# A minibinder against D-alanine--poly(phosphoribitol) ligase subunit 2

The surface that this binder covers on D-alanine--poly(phosphoribitol) ligase subunit 2 is mostly helical. One target helix offers a serine, a nonpolar patch and, farther along, an acidic edge. A neighboring loop and a short helical stretch complete the site. The binder, 72 residues long, meets this surface with its first two helices and the loop after helix 2.

Target sequence: MEGIEKTVHAYILDEFLPGEDPAELTDQTPLITGGILDSITTLKLVTFLEDHYNITVEAHEAGVDHLDSIRQIADLVAEKTRAA

Starting binder sequence: PTRIERERAKIRRRMRILLPLLLAGFGAGMSPEELTEELARVFETHFPDLLRPAGMSPRDVRRLAAEVVAAA

A model of the two together, with the target as the first chain:
Amino acid sequence: MEGIEKTVHAYILDEFLPGEDPAELTDQTPLITGGILDSITTLKLVTFLEDHYNITVEAHEAGVDHLDSIRQIADLVAEKTRAA
Amino acid sequence: PTRIERERAKIRRRMRILLPLLLAGFGAGMSPEELTEELARVFETHFPDLLRPAGMSPRDVRRLAAEVVAAA
Repeated sequence: MEGIEKTVHAYILDEFLPGEDPAELTDQTPLITGGILDSITTLKLVTFLEDHYNITVEAHEAGVDHLDSIRQIADLVAEKTRAA
Repeated sequence: PTRIERERAKIRRRMRILLPLLLAGFGAGMSPEELTEELARVFETHFPDLLRPAGMSPRDVRRLAAEVVAAA
């Protein structure tokens, strides 16, 4: 769980928030509703998660209900890896 | 299924993820053909590394995008 959050935190900072203070991105920072992710960057995130963790994200999981914070993303990944 | 079939199924699923995200944003007024072209453009421009293992030409990408839009 914490390893997932750390990995996702680094990915989002490096890919979507270059040069931003890492402390400004918390595990509860709104990603989609906060404007950090748009349609394309949300799919880039999903692609990263699927490839890195060898999981499948379904279409109904690729929105604000599951991807609007690092905590939610980590919960989804953990659920998917346990179900695998 | 063959490796190519698995890679193309992956592309189809990711198109199905993107389509509702586009529609929630700016795509609400787009025709099916406009949505098809936008879906294809995004994958060709932003995700070429996904297309290469699937062996998809630009024509294949547009055809798959059209299928995804039509099924929605």

All structures and outcomes here come from computational prediction, and none is a laboratory measurement.

In the starting design, R13 and R14 of binder helix 1 face the target's acidic edge at E50 and D51. On the same binder helix, I17, L18 and L21 cover the area around target S39, T42, L43, A59 and A62. Binder V42, F43, H46 and F47 lie over target I40, L43 and K44. Each trial makes one edit to the current lead, the best design so far, and is compared with it. At first, the current lead is the starting design.

## The acidic edge and the nonpolar patch

What happens when R14Q puts a neutral glutamine in binder helix 1? The variant scores below the current lead. R14 lies against target L43 and T47 and forms salt bridges with target E50 and D51. Glutamine stays against L43 and makes a hydrogen bond to T47, but the salt bridges are gone. The new hydrogen bond apparently cannot make up for the lost charge pairing.

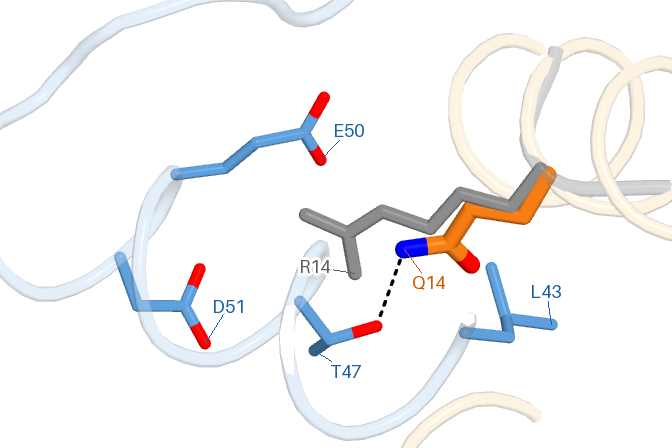
R14Q, with the old side chain in gray, the new one in orange, and target L43, T47, E50 and D51 in blue. Each close-up shows one of several predicted models, with close polar atoms joined by dashes; some don't hold up in repeat predictions, and the text doesn't count them.

How does F47V, in the loop after binder helix 2, affect the design? Its predicted effect is negative. The phenylalanine rests on target L43 and K44, whereas the smaller valine reaches only K44. Binder I17 also loses touch with L43, so the edit seems to leave this nonpolar target residue less well covered.

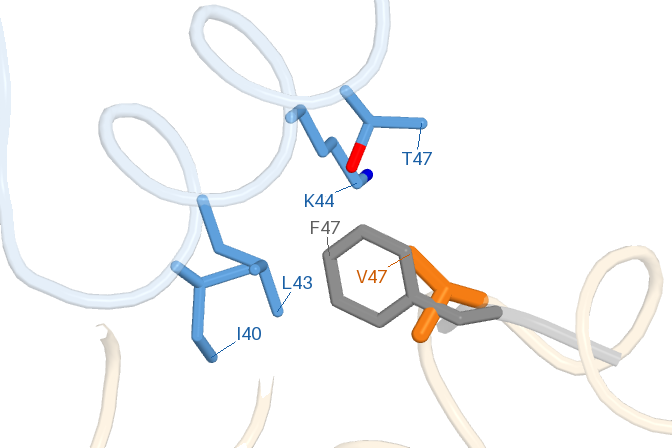
F47V beside target I40, L43, K44 and T47.

What does R13M do in binder helix 1? It gives a far poorer predicted binder. R13 pairs with target E50, leans on target T56 and donates a hydrogen bond to the backbone of target V57. Methionine is long but has neither a charge nor a side-chain donor, which may explain the drop. The variant cannot be placed reliably on the target, so its own contacts are unknown.

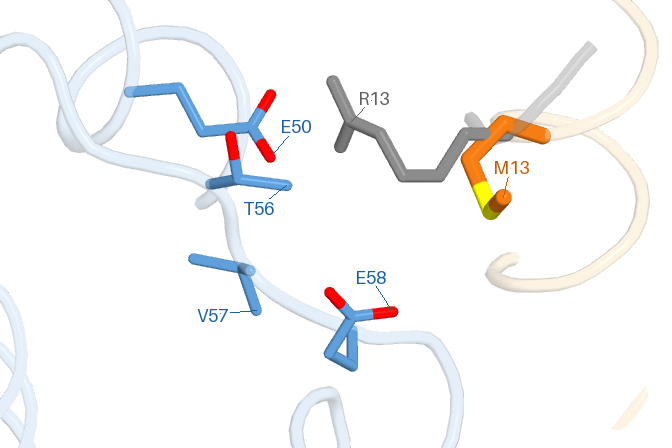
R13M near target E50, T56, V57 and E58.

Back in the binder loop, how does F47M fare? It scores below the current lead. Methionine touches target L43 and K44 just as phenylalanine does, so the contacts alone do not explain the difference. A flat, rigid ring may fit this surface more closely than a flexible chain.

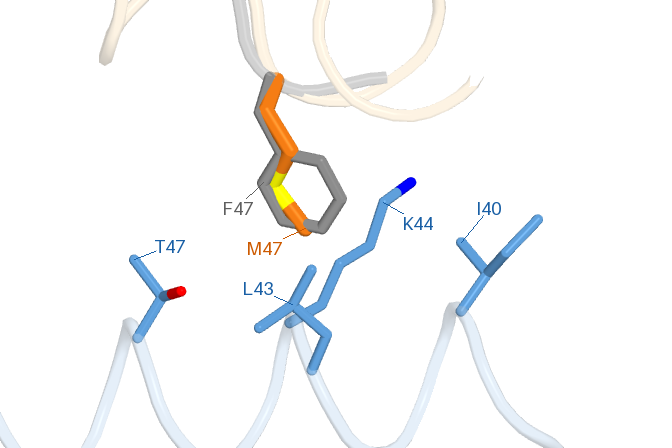
F47M with target I40, L43, K44 and T47.

What follows from I17M, which exchanges one nonpolar residue for another in binder helix 1? The predicted effect is strongly negative. I17 nestles among target L43, A59 and A62, while the methionine variant has no dependable modelled position on the target. Small alanines let a helix approach closely, and the space beside them may suit a compact, branched side chain better than a longer one.

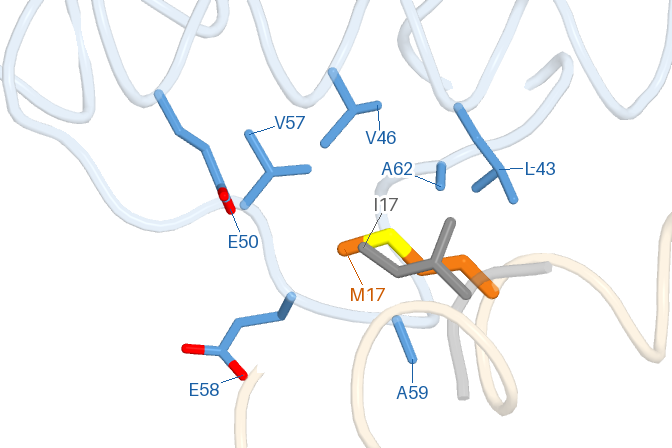
I17M among target residues including L43, V46, A59 and A62.

How does lysine compare with arginine in the binder edit R13K? The variant scores far below the current lead. Its placement is too uncertain to show what becomes of the contacts with target E50, T56 and V57. Since lysine is also positive, charge alone appears insufficient. Together with R13M, this suggests that the site needs arginine's reach and its broad, hydrogen-bonding guanidinium group.

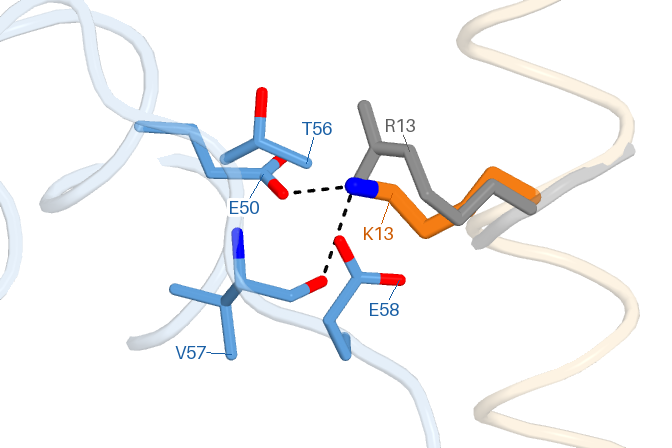
R13K beside target E50, T56, V57 and E58.

## Along the target helix from S39 to D51

What is the effect of L21N, farther along binder helix 1? The result is a poorer predicted binder. L21 sits against target S39 and T42, and its backbone forms a hydrogen bond with S39. The polar asparagine still touches S39 but loses both that bond and the T42 contact. Reduced cover over the threonine is a plausible cause.

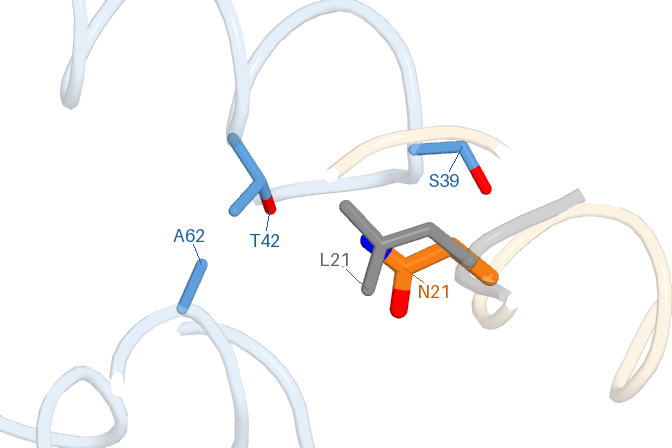
L21N with target S39, T42 and A62.

What happens when I17L swaps the binder's isoleucine for its isomer? This design scores far below the current lead. Leucine keeps the contacts with target L43 and A59 but no longer meets A62. The two side chains have the same size and differ in where they branch, so shape appears to matter here as well as nonpolar character.

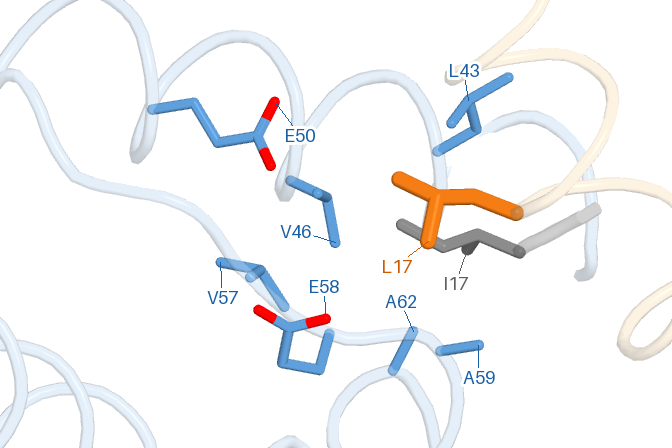
I17L among target residues including L43, A59 and A62.

How does the design respond to L18S, at the next position in binder helix 1? The predicted effect is large and negative. L18 lies across target S39 and L43, and with serine in its place the prediction yields no trustworthy complex. A small polar side chain probably leaves a gap where leucine shields the target's L43 from water.

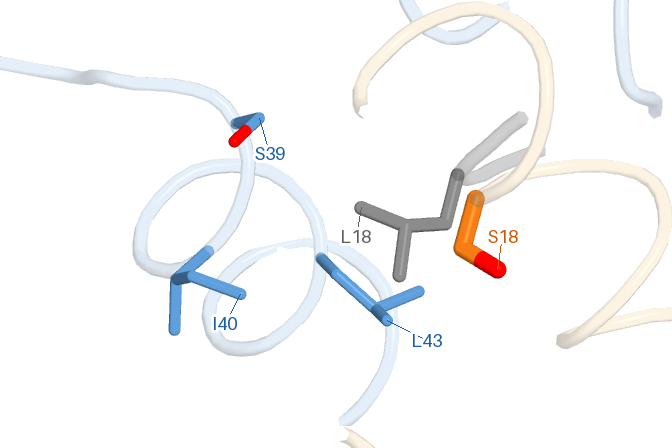
L18S near target S39, I40 and L43.

Where does F47I, with isoleucine in the binder loop, rank? It is a far poorer predicted binder. Isoleucine retains the contacts with target L43 and K44, but binder I17 loses its contact with L43, as it does with F47V. Both replacements branch close to the backbone and may disturb nearby packing, although the contacts do not show why isoleucine costs more. All three replacements lack an aromatic ring, which points to a preference for phenylalanine's shape.

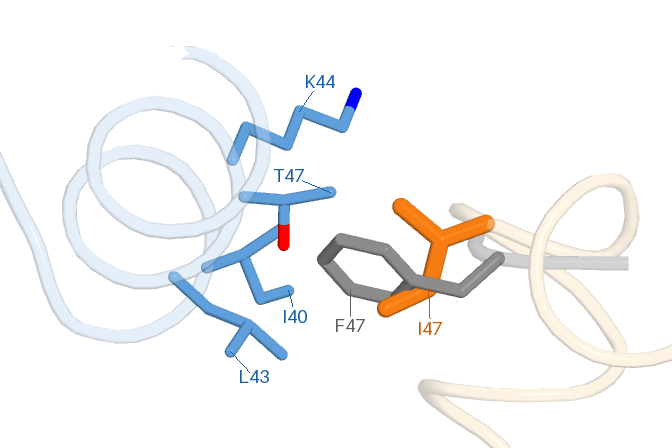
F47I alongside target I40, L43, K44 and T47.

What comes of R14N, which puts a short amide in binder helix 1? It scores far below the current lead. Asparagine touches only target L43, giving up T47 and the salt bridges to E50 and D51, and binder R13 comes away from target T56. Glutamine, which still reaches T47, loses less ground, so both length and charge seem to count at this position.

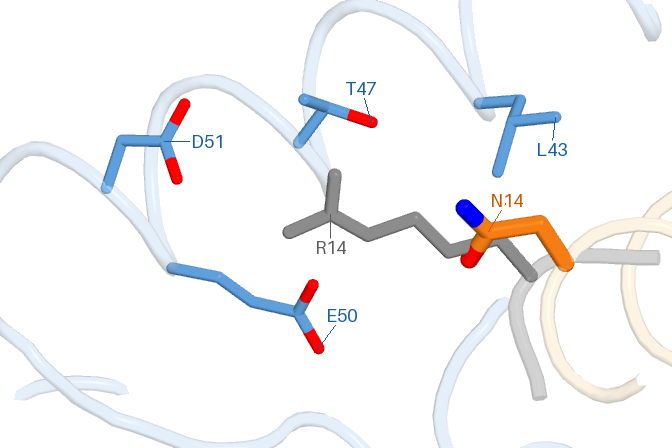
R14N with target L43, T47, E50 and D51.

## The rim and the scaffold behind it

What does F26P do in the loop after binder helix 1? It gives a better predicted binder, which becomes the current lead. F26 has no consistent contact with the target, and proline only grazes target S39. Meanwhile, the backbone hydrogen bond from binder L21 to S39 disappears. These changes do not account for the gain. Proline restricts the backbone and may steady the turn between the helices.

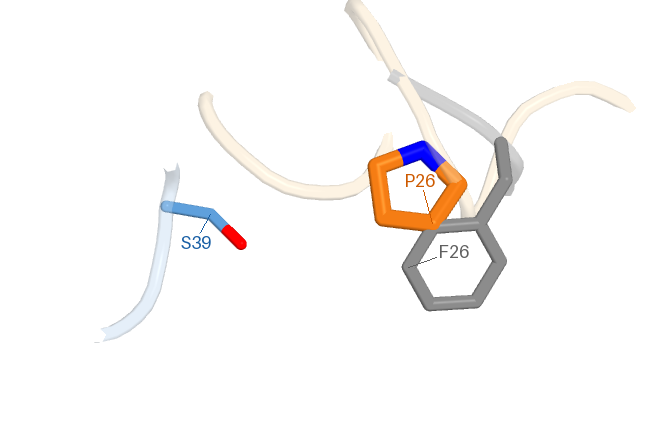
F26P near target S39.

With P26 in place, how does L50A in binder helix 3 fare? It scores above the current lead and is carried forward. Neither leucine nor alanine makes lasting contact with the target, so the contacts offer no explanation. The smaller side chain might let the nearby binder loop, which carries F47, settle more comfortably.

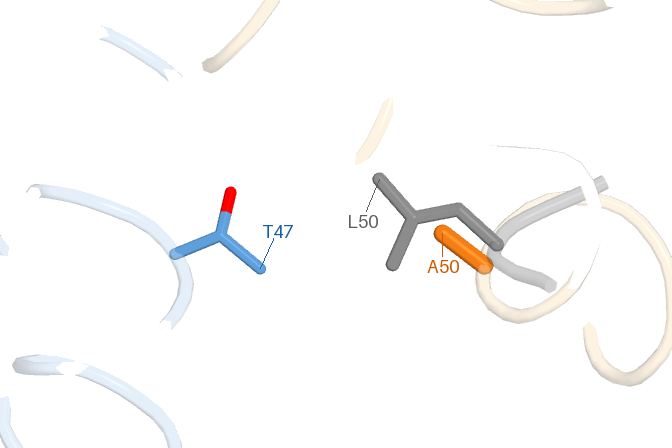
L50A with target T47.

What happens when P20A replaces a proline within binder helix 1? The predicted effect is positive, and the edit joins F26P and L50A in the current lead. Position 20 does not engage the target before or after, but binder I17 gains a contact with target E58. Proline lacks the backbone amide hydrogen that a regular helix uses, whereas alanine favors helices. The edit may therefore help the helix present I17, L18 and L21.

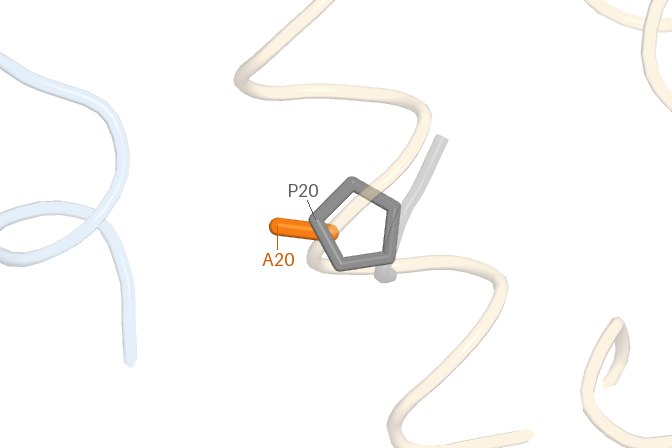
P20A in the binder, with no target residue close enough to be drawn.

How does L22K, at the rim of binder helix 1, compare? It scores about level with the current lead and is not kept. Leucine only brushes target S39, while lysine rests against it and adds a hydrogen bond. Such a bond at the edge of an interface competes with water, which may be why it brings no clear benefit.

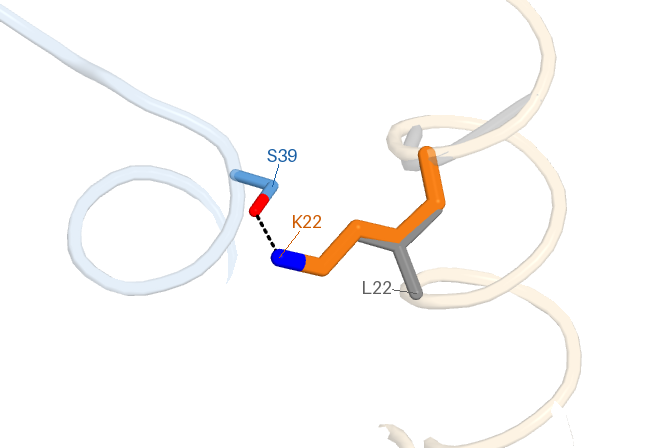
L22K beside target S39.

What is the result of H46Q in binder helix 2? The predicted effect is roughly neutral, so histidine stays. In the current lead, H46 lies against target I40 and K44. Glutamine preserves that packing and adds a hydrogen bond to K44. Either polar side chain appears able to cover this spot, with little to gain from the added bond.

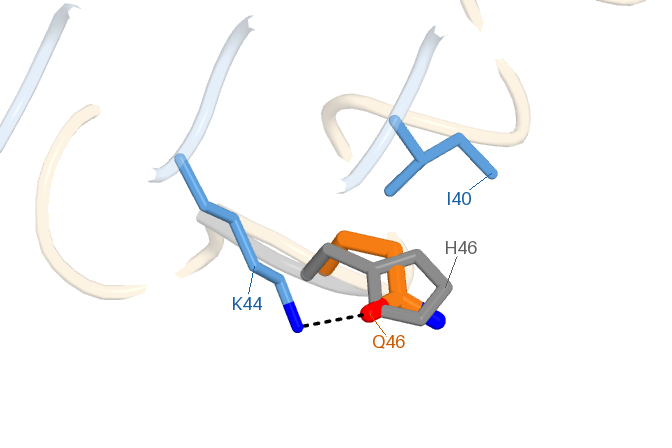
H46Q with target I40 and K44.

## Around target A59 and on the binder's outer surface

What happens when I17K brings a positive charge to this position in binder helix 1? The variant is a far poorer predicted binder. Lysine keeps target L43 and A59 as neighbors but loses E58 and A62. It forms a salt bridge with target E50 and a hydrogen bond to the backbone of target V57, both partners of binder R13. In turn, R13 loses its V57 bond and its T56 contact, and binder R14 parts from target L43. The lysine seems to compete with R13 while, like methionine and leucine, failing to reproduce isoleucine's fit.

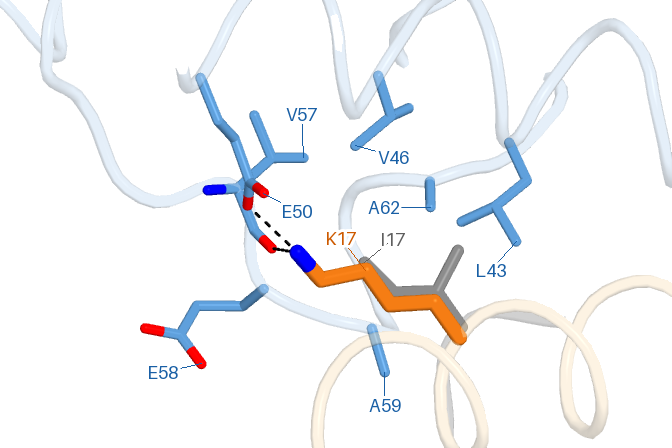
I17K among target residues including L43, E50, V57, A59 and A62.

How does the charge reversal R63E in binder helix 4 turn out? It scores about the same as the current lead, which stays as it is. Neither residue has a persistent contact with the target, and the sign of the charge seems to matter little this far from the interface.

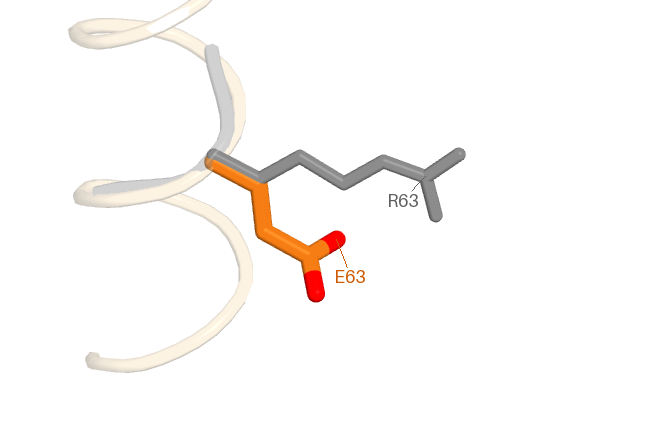
R63E in the binder, with no target residue near enough to appear.

What does R16W, a bulky aromatic edit in binder helix 1, do? The predicted effect is negligible, and the edit is not carried forward. Arginine and tryptophan each only skim target A59. Unlike binder R13 and R14, this arginine has no salt bridge with the target to lose, which probably explains the tolerance.

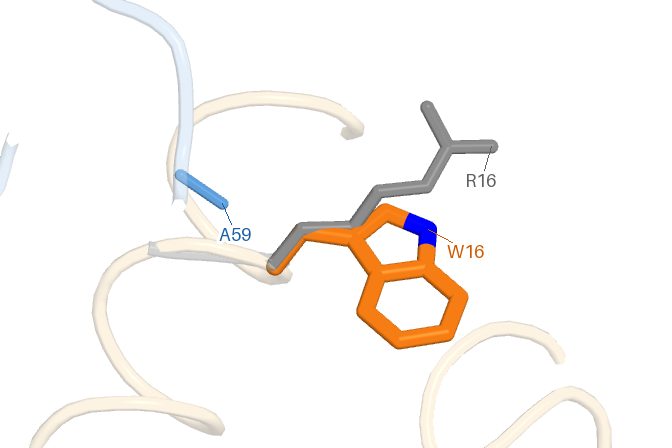
R16W near target A59.

## The whole interface

The best design overall carries F26P, L50A and P20A. It scores far above the starting design, and its interface is predicted with confidence.

Final binder sequence: PTRIERERAKIRRRMRILLALLLAGPGAGMSPEELTEELARVFETHFPDALRPAGMSPRDVRRLAAEVVAAA

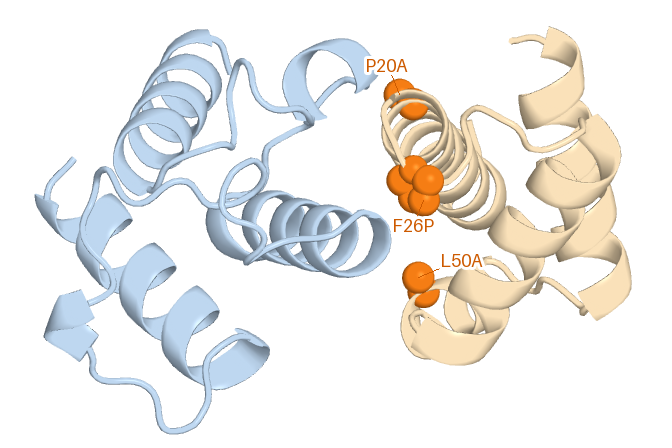
The final complex, with the target in pale blue, the binder in pale orange, and the side chains changed by P20A, F26P and L50A as orange spheres.

At the target's acidic edge, the predictions favor arginine at binder positions 13 and 14. R13 links target E50 with the backbone of V57, and even lysine is a poor substitute. R14 spans from target L43 to E50 and D51, a job that seems to need both length and positive charge.

Around target L43, they favor nonpolar side chains of particular shapes: isoleucine at binder position 17, leucine at 18 and phenylalanine at 47, with leucine at 21 covering target S39 and T42. Binder V42 and F43 also sit on the nonpolar patch, though no trial tests them. Binder positions 16, 22, 46 and 63 tolerate the alternatives tried.

Outside the main contacts, the predictions favor alanine at binder positions 20 and 50 and proline in the loop at 26, probably because they support the fold that presents the interface. They argue against shortening or neutralizing R13 and R14, putting polar residues on the nonpolar patch, treating nonpolar side chains as interchangeable, and adding a polar contact at a neighbor's expense.